# Reading a nanobody interface on a DUF5071 protein

The target, a DUF5071 domain-containing protein from Alphaproteobacteria: MTQEAVSRLCRIVPVLSDQLGPAQLDAAVRLLDALVHPLSSDDIRALMRLLPREGDLAHGLNWTILHAIEASPDWPLWDTLEDRESERVRIFLVRLANDGCHPPWERGEG

The starting binder, a nanobody: EVQLVESGGGLVQPGGSLRLSCAASGFTIRDYSMAWFRQAPGKEREFVAESNRNGRTDYGASVVGRFTMSRDDSKNTVYLQMNSLRAEDTAVYYCAAFEERRGYAILGYWGQGTLVTVSS

Predicted structure:
């Protein structure tokens, strides 16, 4: 079950992008500030869907979300990281590799 | 007043090097994850590098092995050493700071950017 702040954020926008209007941005900021940490696996999955596949920072909000996800004890969720063609996925994978964390399919668990 | 001020941008030939600096004032970077992003004309902002307060550094795939980020907490400054520059590195480079206390500072601080042009 996802927390209410995550559910509300998903209803405001389909994707967090730099194209957010001022009212949407302000609402997103308030909801992200209201998140209860650490994030659950359900929260992580919902937030991952808001992140664009490529390059968009949404005024820094997407990077804030990246940090919140990485702080969760449930992270990594390897099934969210299978599409290496996504720039977002590659960013998470590079950061996990720097911690010595590698996906099961790369460790010969295939 | 909180500021991040980038410097060191300029025109450089392919294969050349530049070192960017980002000086912070109005806060101490010790408790922050410091990052570099870049935006090429007509493109969205791209992650370049990030250094957390513990000294761990992460790089974007397009720059790993060529760029080195460092931080000097005593000077409240971060640096980006850019080597083996290519035309596709042409962009405005932005410094950003994201507070690590809760791992979720909502809107961090952003600099105004410094232009790097790689051209023969």
């Amino acid at each position: 079950m996802t927390q209410e702040a995550v559910s509300r954020l998903c209803r405001i926008v389909p994707v967090l992008s730099d194209q957010l209007g001022p009212a949407q941005l302000d609402a997103a900021v308030r909801l992200l500030d209201a998140l209860v940490h650490p994030l659950s696996s359900d929260d992580i999955r919902a937030l991952m869907r808001l992140l664009p596949r490529e390059g968009d920072l949404a005024h820094g909000l997407n990077w804030t979300i990246l940090h919140a996800i990485e702080a969760s004890p449930d992270w990594p969720l390897w099934d969210t990281l299978e599409d290496r063609e996504s720039e977002r996925v590659r960013i998470f994978l590079v950061r996990l590799a720097n911690d010595g964390c590698h996906p099961p399919w790369e460790r010969g668990e295939g | 007043e909180v500021q991040l001020v980038e410097s060191g941008g300029g025109l450089v030939q392919p294969g050349g090097s530049l070192r960017l600096s980002c000086a912070a004032s109005g806060f101490t970077i010790r408790d922050y994850s410091m990052a570099w992003f870049r935006q090429a004309p007509g493109k969205e902002r791209e992650f370049v590098a990030e250094s957390n307060r513990n000294g761990r550094t992460d790089y974007g795939a397009s720059v790993v092995g060529r760029f080195t980020m460092s931080r000097d907490d005593s000077k409240n400054t971060v640096y980006l050493q850019m080597n083996s520059l290519r035309a596709e590195d042409t962009a405005v480079y932005y410094c950003a700071a994201f507070e690590e206390r809760r791992g979720y500072a909502i809107l961090g601080y952003w600099g105004q950017g410094t232009l790097v042009t790689v051209s023969s």

The target site combines helical residues, including V29, L61, W63, T64, H67, R95, N98 and D99, with loop residues such as H37 and L57. The binder meets it with CDR2, CDR3 and framework side chains. Numbering runs sequentially along each chain, without an antibody scheme.

Every structure and binding outcome here is computed, not measured. Each variant mutates the binder and is compared with the working design, the best so far.

## D58T, F98M and Y104R

In CDR2, D58 forms a salt bridge with target R95 and a hydrogen bond with target N98. In CDR3, F98 rests against target W63 and H67, and Y104 against target H37. What's the verdict on D58T, F98M and Y104R together?

Unfavourable, with far weaker predicted binding and no reliable pose. Losing an acid and two aromatic rings could matter, but the blame cannot be divided.

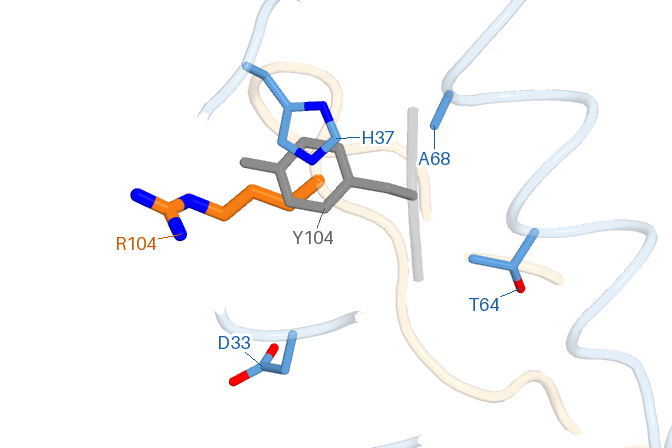
Y104R near target D33, H37, T64 and A68, with the old side chain gray, the new one orange and target residues blue. In every panel, a dashed line is a polar contact in that particular model; a bond that most other predictions lack is treated as absent in the text.

## A105M

A105 in CDR3 only grazes target T64. Does A105M hurt or help binding?

It hurts, in the prediction. Methionine reaches target H67 while binder F98 loses that contact, suggesting that the longer side chain competes with its neighbour.

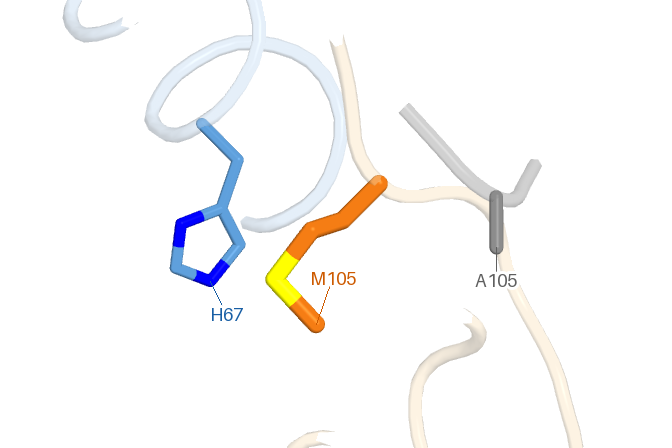
A105M beside target H67.

## R56Q, F98A and Y104H

R56 in CDR2 pairs with target D99 and hydrogen-bonds to the backbone of target R95. Binder F98 and Y104 supply the ring contacts above. True or false: R56Q, F98A and Y104H together strengthen binding?

False; predicted binding is much weaker, and the placement is uncertain. Removing the charge at 56 or the ring at 98 is a plausible cause, though neither is isolated.

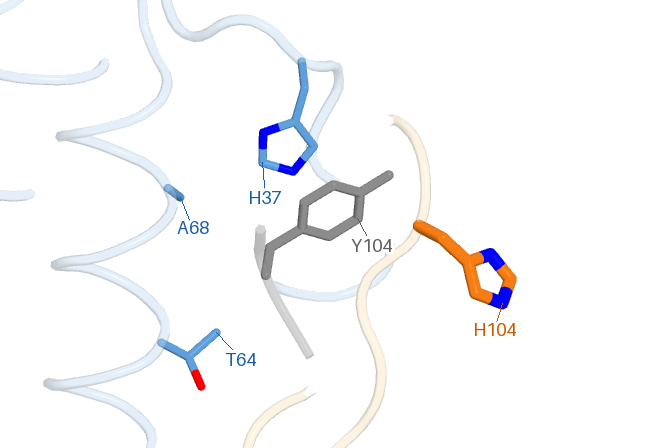
Y104H with target H37, T64 and A68.

## Y104F

Binder Y104 lies against target H37. Would you expect Y104F, which removes its hydroxyl, to help engagement?

Yes, it is predicted to help, and it enters the working design. F104 merely brushes target D33, while the backbone of binder T57 gains a hydrogen bond to target N98. The local contacts do not explain the gain; the binder may settle differently overall.

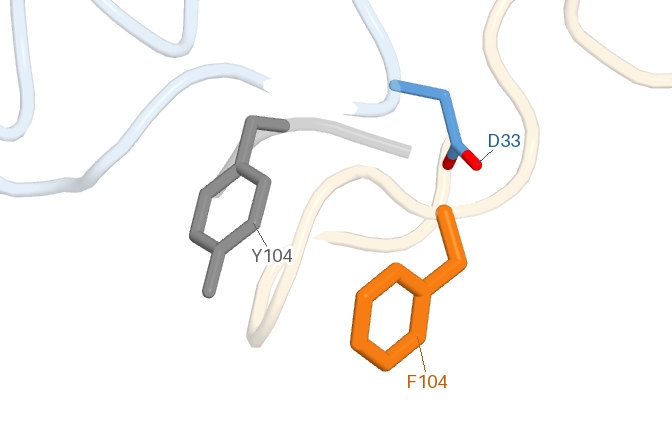
Y104F beside target D33.

## R56S

Binder R56 now touches target N98 and bridges to D99, close to the target's positive R95. Could you tell me whether R56S tends to improve or spoil binding?

It spoils predicted binding badly, leaving no dependable pose. Serine has neither arginine's charge nor its reach, so target D99 probably loses its partner.

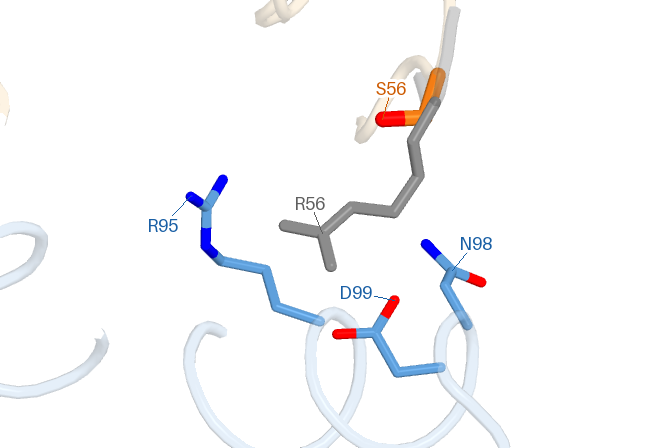
R56S with target R95, N98 and D99.

## E100I

E100 in CDR3 has no consistent target contact. Can E100I be regarded as beneficial?

No, it is computed to be highly detrimental, with no convincing placement. The contacts offer no explanation, although a branched hydrophobic residue might alter the loop's shape.

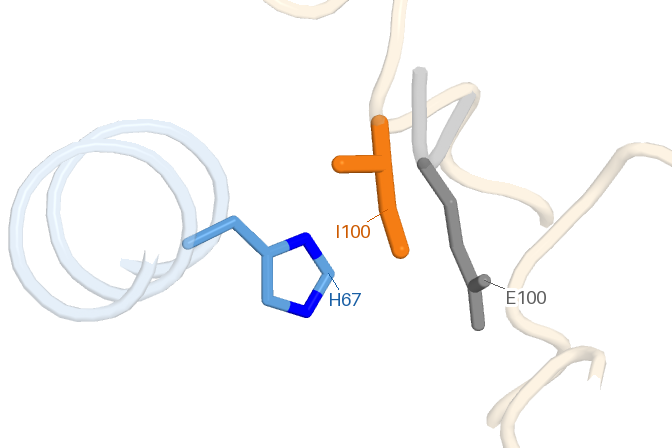
E100I near target H67.

## F98Y, G103L and I106Y

In CDR3, F98 covers target W63 and H67, and G103 has no lasting contact. I106 nestles against target V29, L32 and D33, its backbone hydrogen-bonded to T64. What's the verdict on F98Y, G103L and I106Y?

Very unfavourable in the prediction, which settles on no clear pose. Each mutation adds bulk, so crowding is possible, but no single cause is identified.

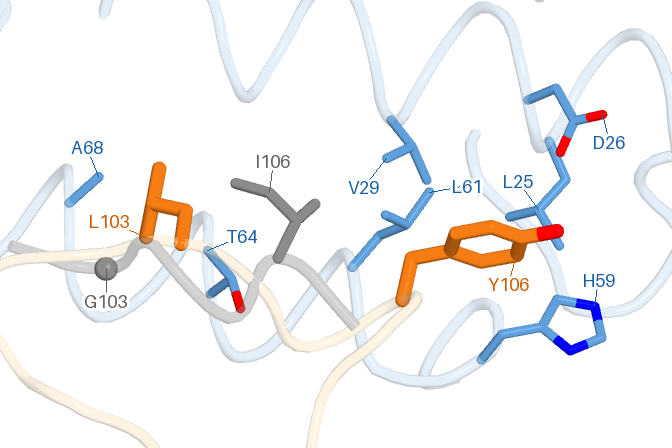
I106Y and G103L with target residues including V29, L61 and T64.

## E50T, T57Y and Y59L

In CDR2, E50 hydrogen-bonds to target W63 and H67 and forms a salt bridge with R95. Binder T57 bonds through its backbone to target N98, and binder Y59 skims target V94. Do E50T, T57Y and Y59L hurt or help?

They hurt predicted binding greatly, and no trustworthy pose emerges. Losing the well-connected glutamate is a natural suspect, though the other mutations may contribute.

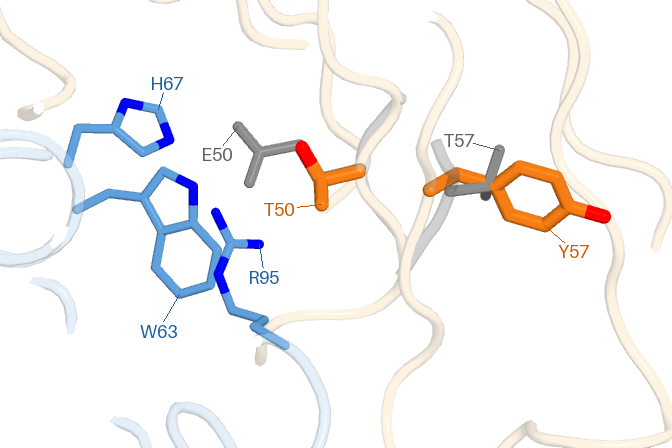
E50T and T57Y with target W63, H67 and R95.

## T57I

Binder T57 holds target N98 through its backbone. True or false: T57I strengthens binding?

False; modelled binding gets far weaker. The hydrogen bond survives, yet binder I106 loses target L32 and D33, and binder L107 loses target V29. These distant losses suggest a shifted binder, for reasons the contacts leave unclear.

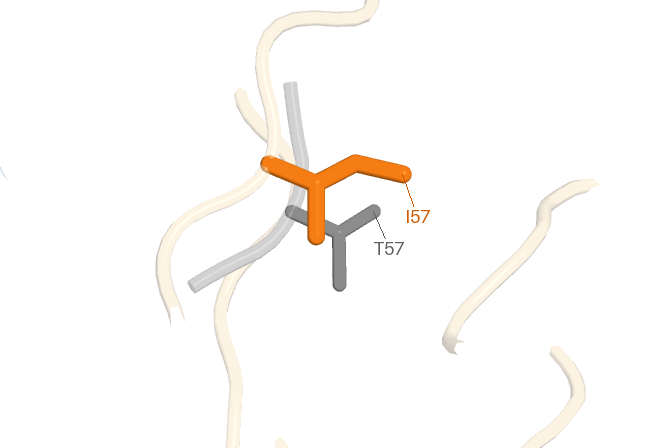
T57I, with no target residue close enough to draw.

## E50H

Binder E50 links target W63, H67 and R95. Would you expect E50H to help engagement?

No, it is predicted to hinder it severely, with no settled pose. Histidine can form hydrogen bonds, but it lacks the negative charge that probably suits target R95.

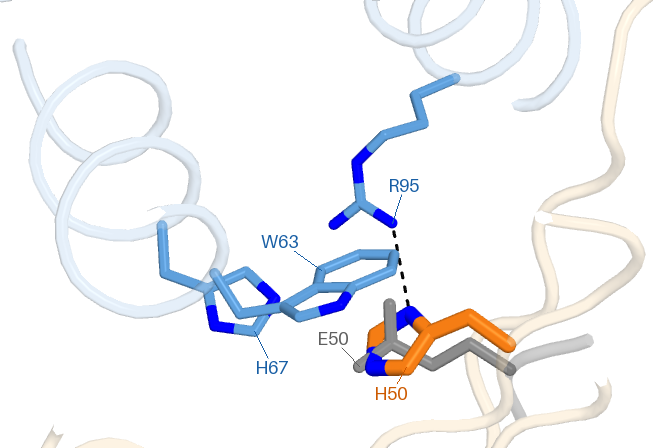
E50H with target W63, H67 and R95.

## S33H, F104K and L107W

S33 in CDR1 lightly touches target H67, and binder F104 brushes target D33. L107 in CDR3 sits against target V29, H59 and L61. Do S33H, F104K and L107W tend to improve or spoil binding?

They spoil it heavily in the prediction, and the placement becomes unreliable. Tryptophan may overfill the leucine's space, but its effect cannot be separated from the others.

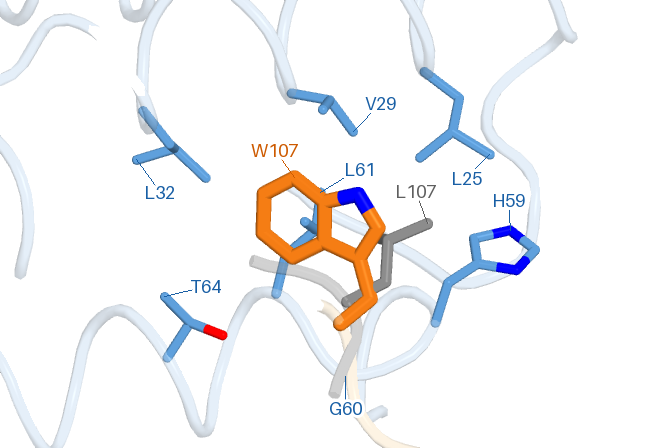
L107W among target residues including V29, H59 and L61.

## I106P

Binder I106 contacts target V29, L32 and D33, with a backbone hydrogen bond to T64. Can I106P be regarded as beneficial?

Yes, it is predicted to be beneficial and joins Y104F in the working design. Proline keeps the V29, D33 and T64 contacts, and binder F98 gains target G60. Its ring may steady CDR3 while still offering a compact nonpolar surface.

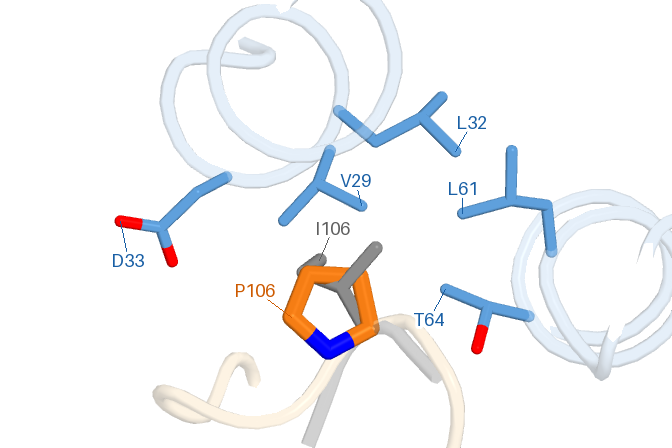
I106P with target V29, L32, D33, L61 and T64.

## R56Y

Binder R56 bonds to the backbone of target R95, touches N98 and pairs with D99. What's the verdict on R56Y?

Unfavourable, with much weaker predicted binding. Tyrosine scarcely reaches target D99, and binder T57 loses its bond to target N98. As with serine, the missing positive charge is a likely cause.

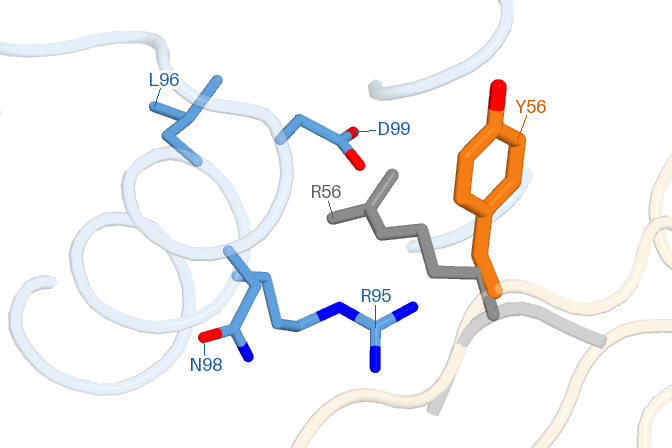
R56Y with target R95, L96, N98 and D99.

## E50M

Binder E50 still ties together target W63, H67 and R95. Does E50M hurt or help?

It hurts predicted binding severely, yielding no credible pose. Methionine is similar in length, which suggests that the carboxylate matters more than filling the space.

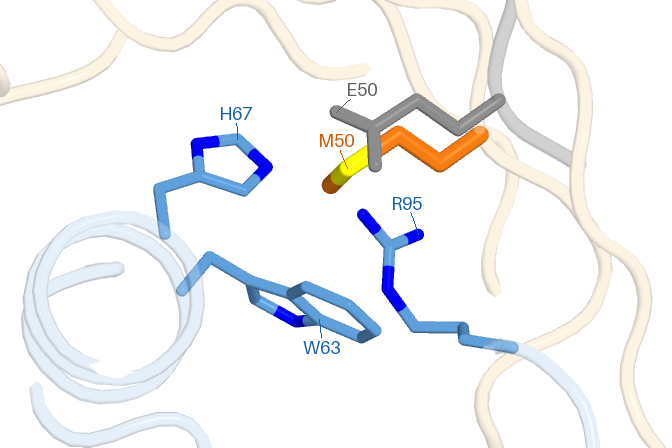
E50M with target W63, H67 and R95.

## R30S

R30 in CDR1 makes no persistent target contact. True or false: R30S strengthens binding?

False; predicted binding is essentially unchanged, and the working design keeps R30. Serine makes no regular contact either, consistent with a position outside the interface.

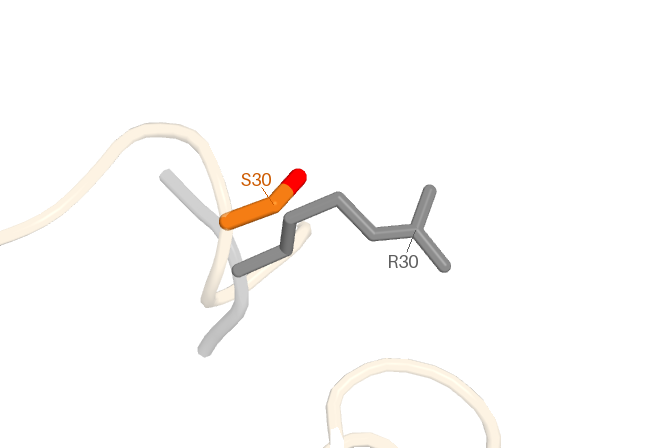
R30S, with no target residue near enough to show.

## N52R, R56S and G108P

N52 in CDR2 and G108 in CDR3 have no stable target contacts, while binder R56 engages target D99 and the R95 backbone. Would you expect N52R, R56S and G108P to help engagement?

Yes, they are predicted to help, and all enter the working design. R52 takes over the salt bridge to target D99 and the bond to the R95 backbone, while S56 hydrogen-bonds to D99. P108 meets target G60, and binder F104 gains target H37, H67 and A68. Binder F98 loses target G60, and framework W110 loses target L57.

R56S alone fared badly earlier, so the relocated arginine plausibly compensates for it. The overall gain still belongs to the combination.

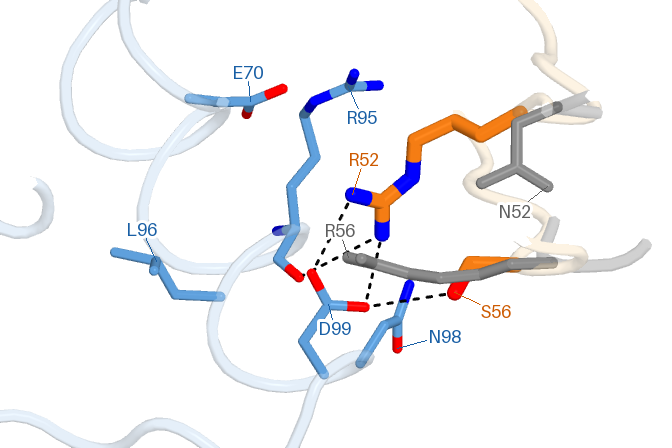
R56S and N52R with target residues including R95, N98 and D99.

## S33N, R52K and L107D

Binder S33 grazes target H67, R52 holds target R95 and D99, and L107 lies against target V29, H59 and L61. Do S33N, R52K and L107D tend to improve or spoil binding?

They spoil modelled binding drastically, with no reliable placement. Aspartate seems ill suited to a largely nonpolar patch, and lysine lacks arginine's hydrogen-bonding geometry, but neither is tested alone.

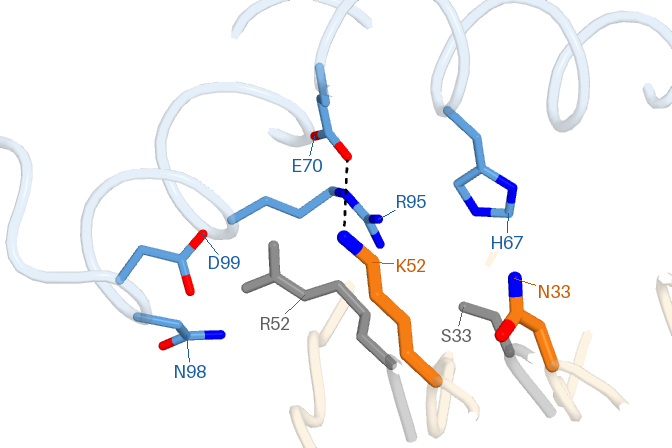
R52K and S33N with target residues including H67, R95 and D99.

## P106R

Binder P106 now touches target V29, L32 and D33 and bonds through its backbone to T64. Can P106R be regarded as beneficial?

No, it is predicted to be detrimental. Arginine keeps the backbone bond but loses the packing, without pairing with target D33. Binder A105 gains target L32 but loses its own backbone bond to T64. A compact nonpolar residue seems to fit better.

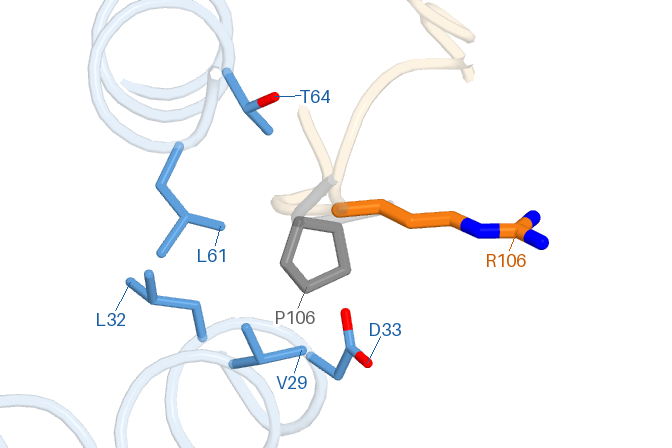
P106R with target V29, L32, D33, L61 and T64.

## What this target wants

The best design carries N52R, R56S, Y104F, I106P and G108P. It is predicted to bind far better than the start, with a confidently modelled interface.

Its sequence: EVQLVESGGGLVQPGGSLRLSCAASGFTIRDYSMAWFRQAPGKEREFVAESRRNGSTDYGASVVGRFTMSRDDSKNTVYLQMNSLRAEDTAVYYCAAFEERRGFAPLPYWGQGTLVTVSS

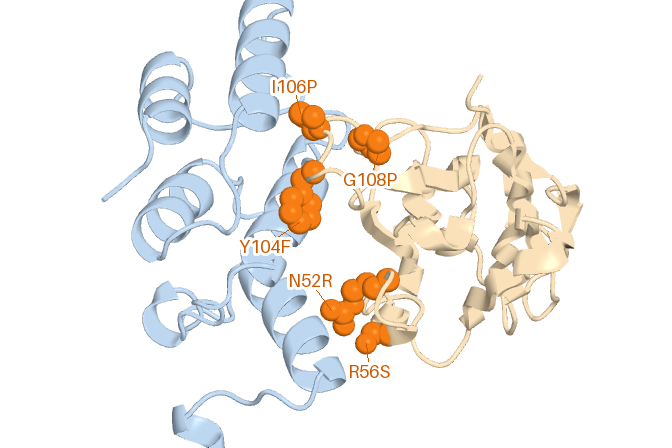
The final complex, with the target pale blue, the binder pale orange and the mutated side chains as orange spheres.

In CDR2, the predictions favour glutamate at 50, facing target W63, H67 and R95, and an arginine that reaches target D99, here from 52 with serine at 56. Binder D58 also pairs with target R95, and the backbone of binder T57 holds target N98.

In CDR3, they favour phenylalanine at 104, near target H37, H67, A68 and A71, and proline at 106, against target V29, L32 and D33. The design retains F98 over target W63 and H67, L107 against target V29 and L61, and backbone bonds from 105 and 106 to target T64. Framework F37 and F47 also cover target W63.

The predictions argue against replacing the acid at 50, leaving target D99 without an arginine, or placing long side chains at 105 and 106. They also disfavour isoleucine at 57 and 100, a reminder that a side chain can matter without visibly gripping the target.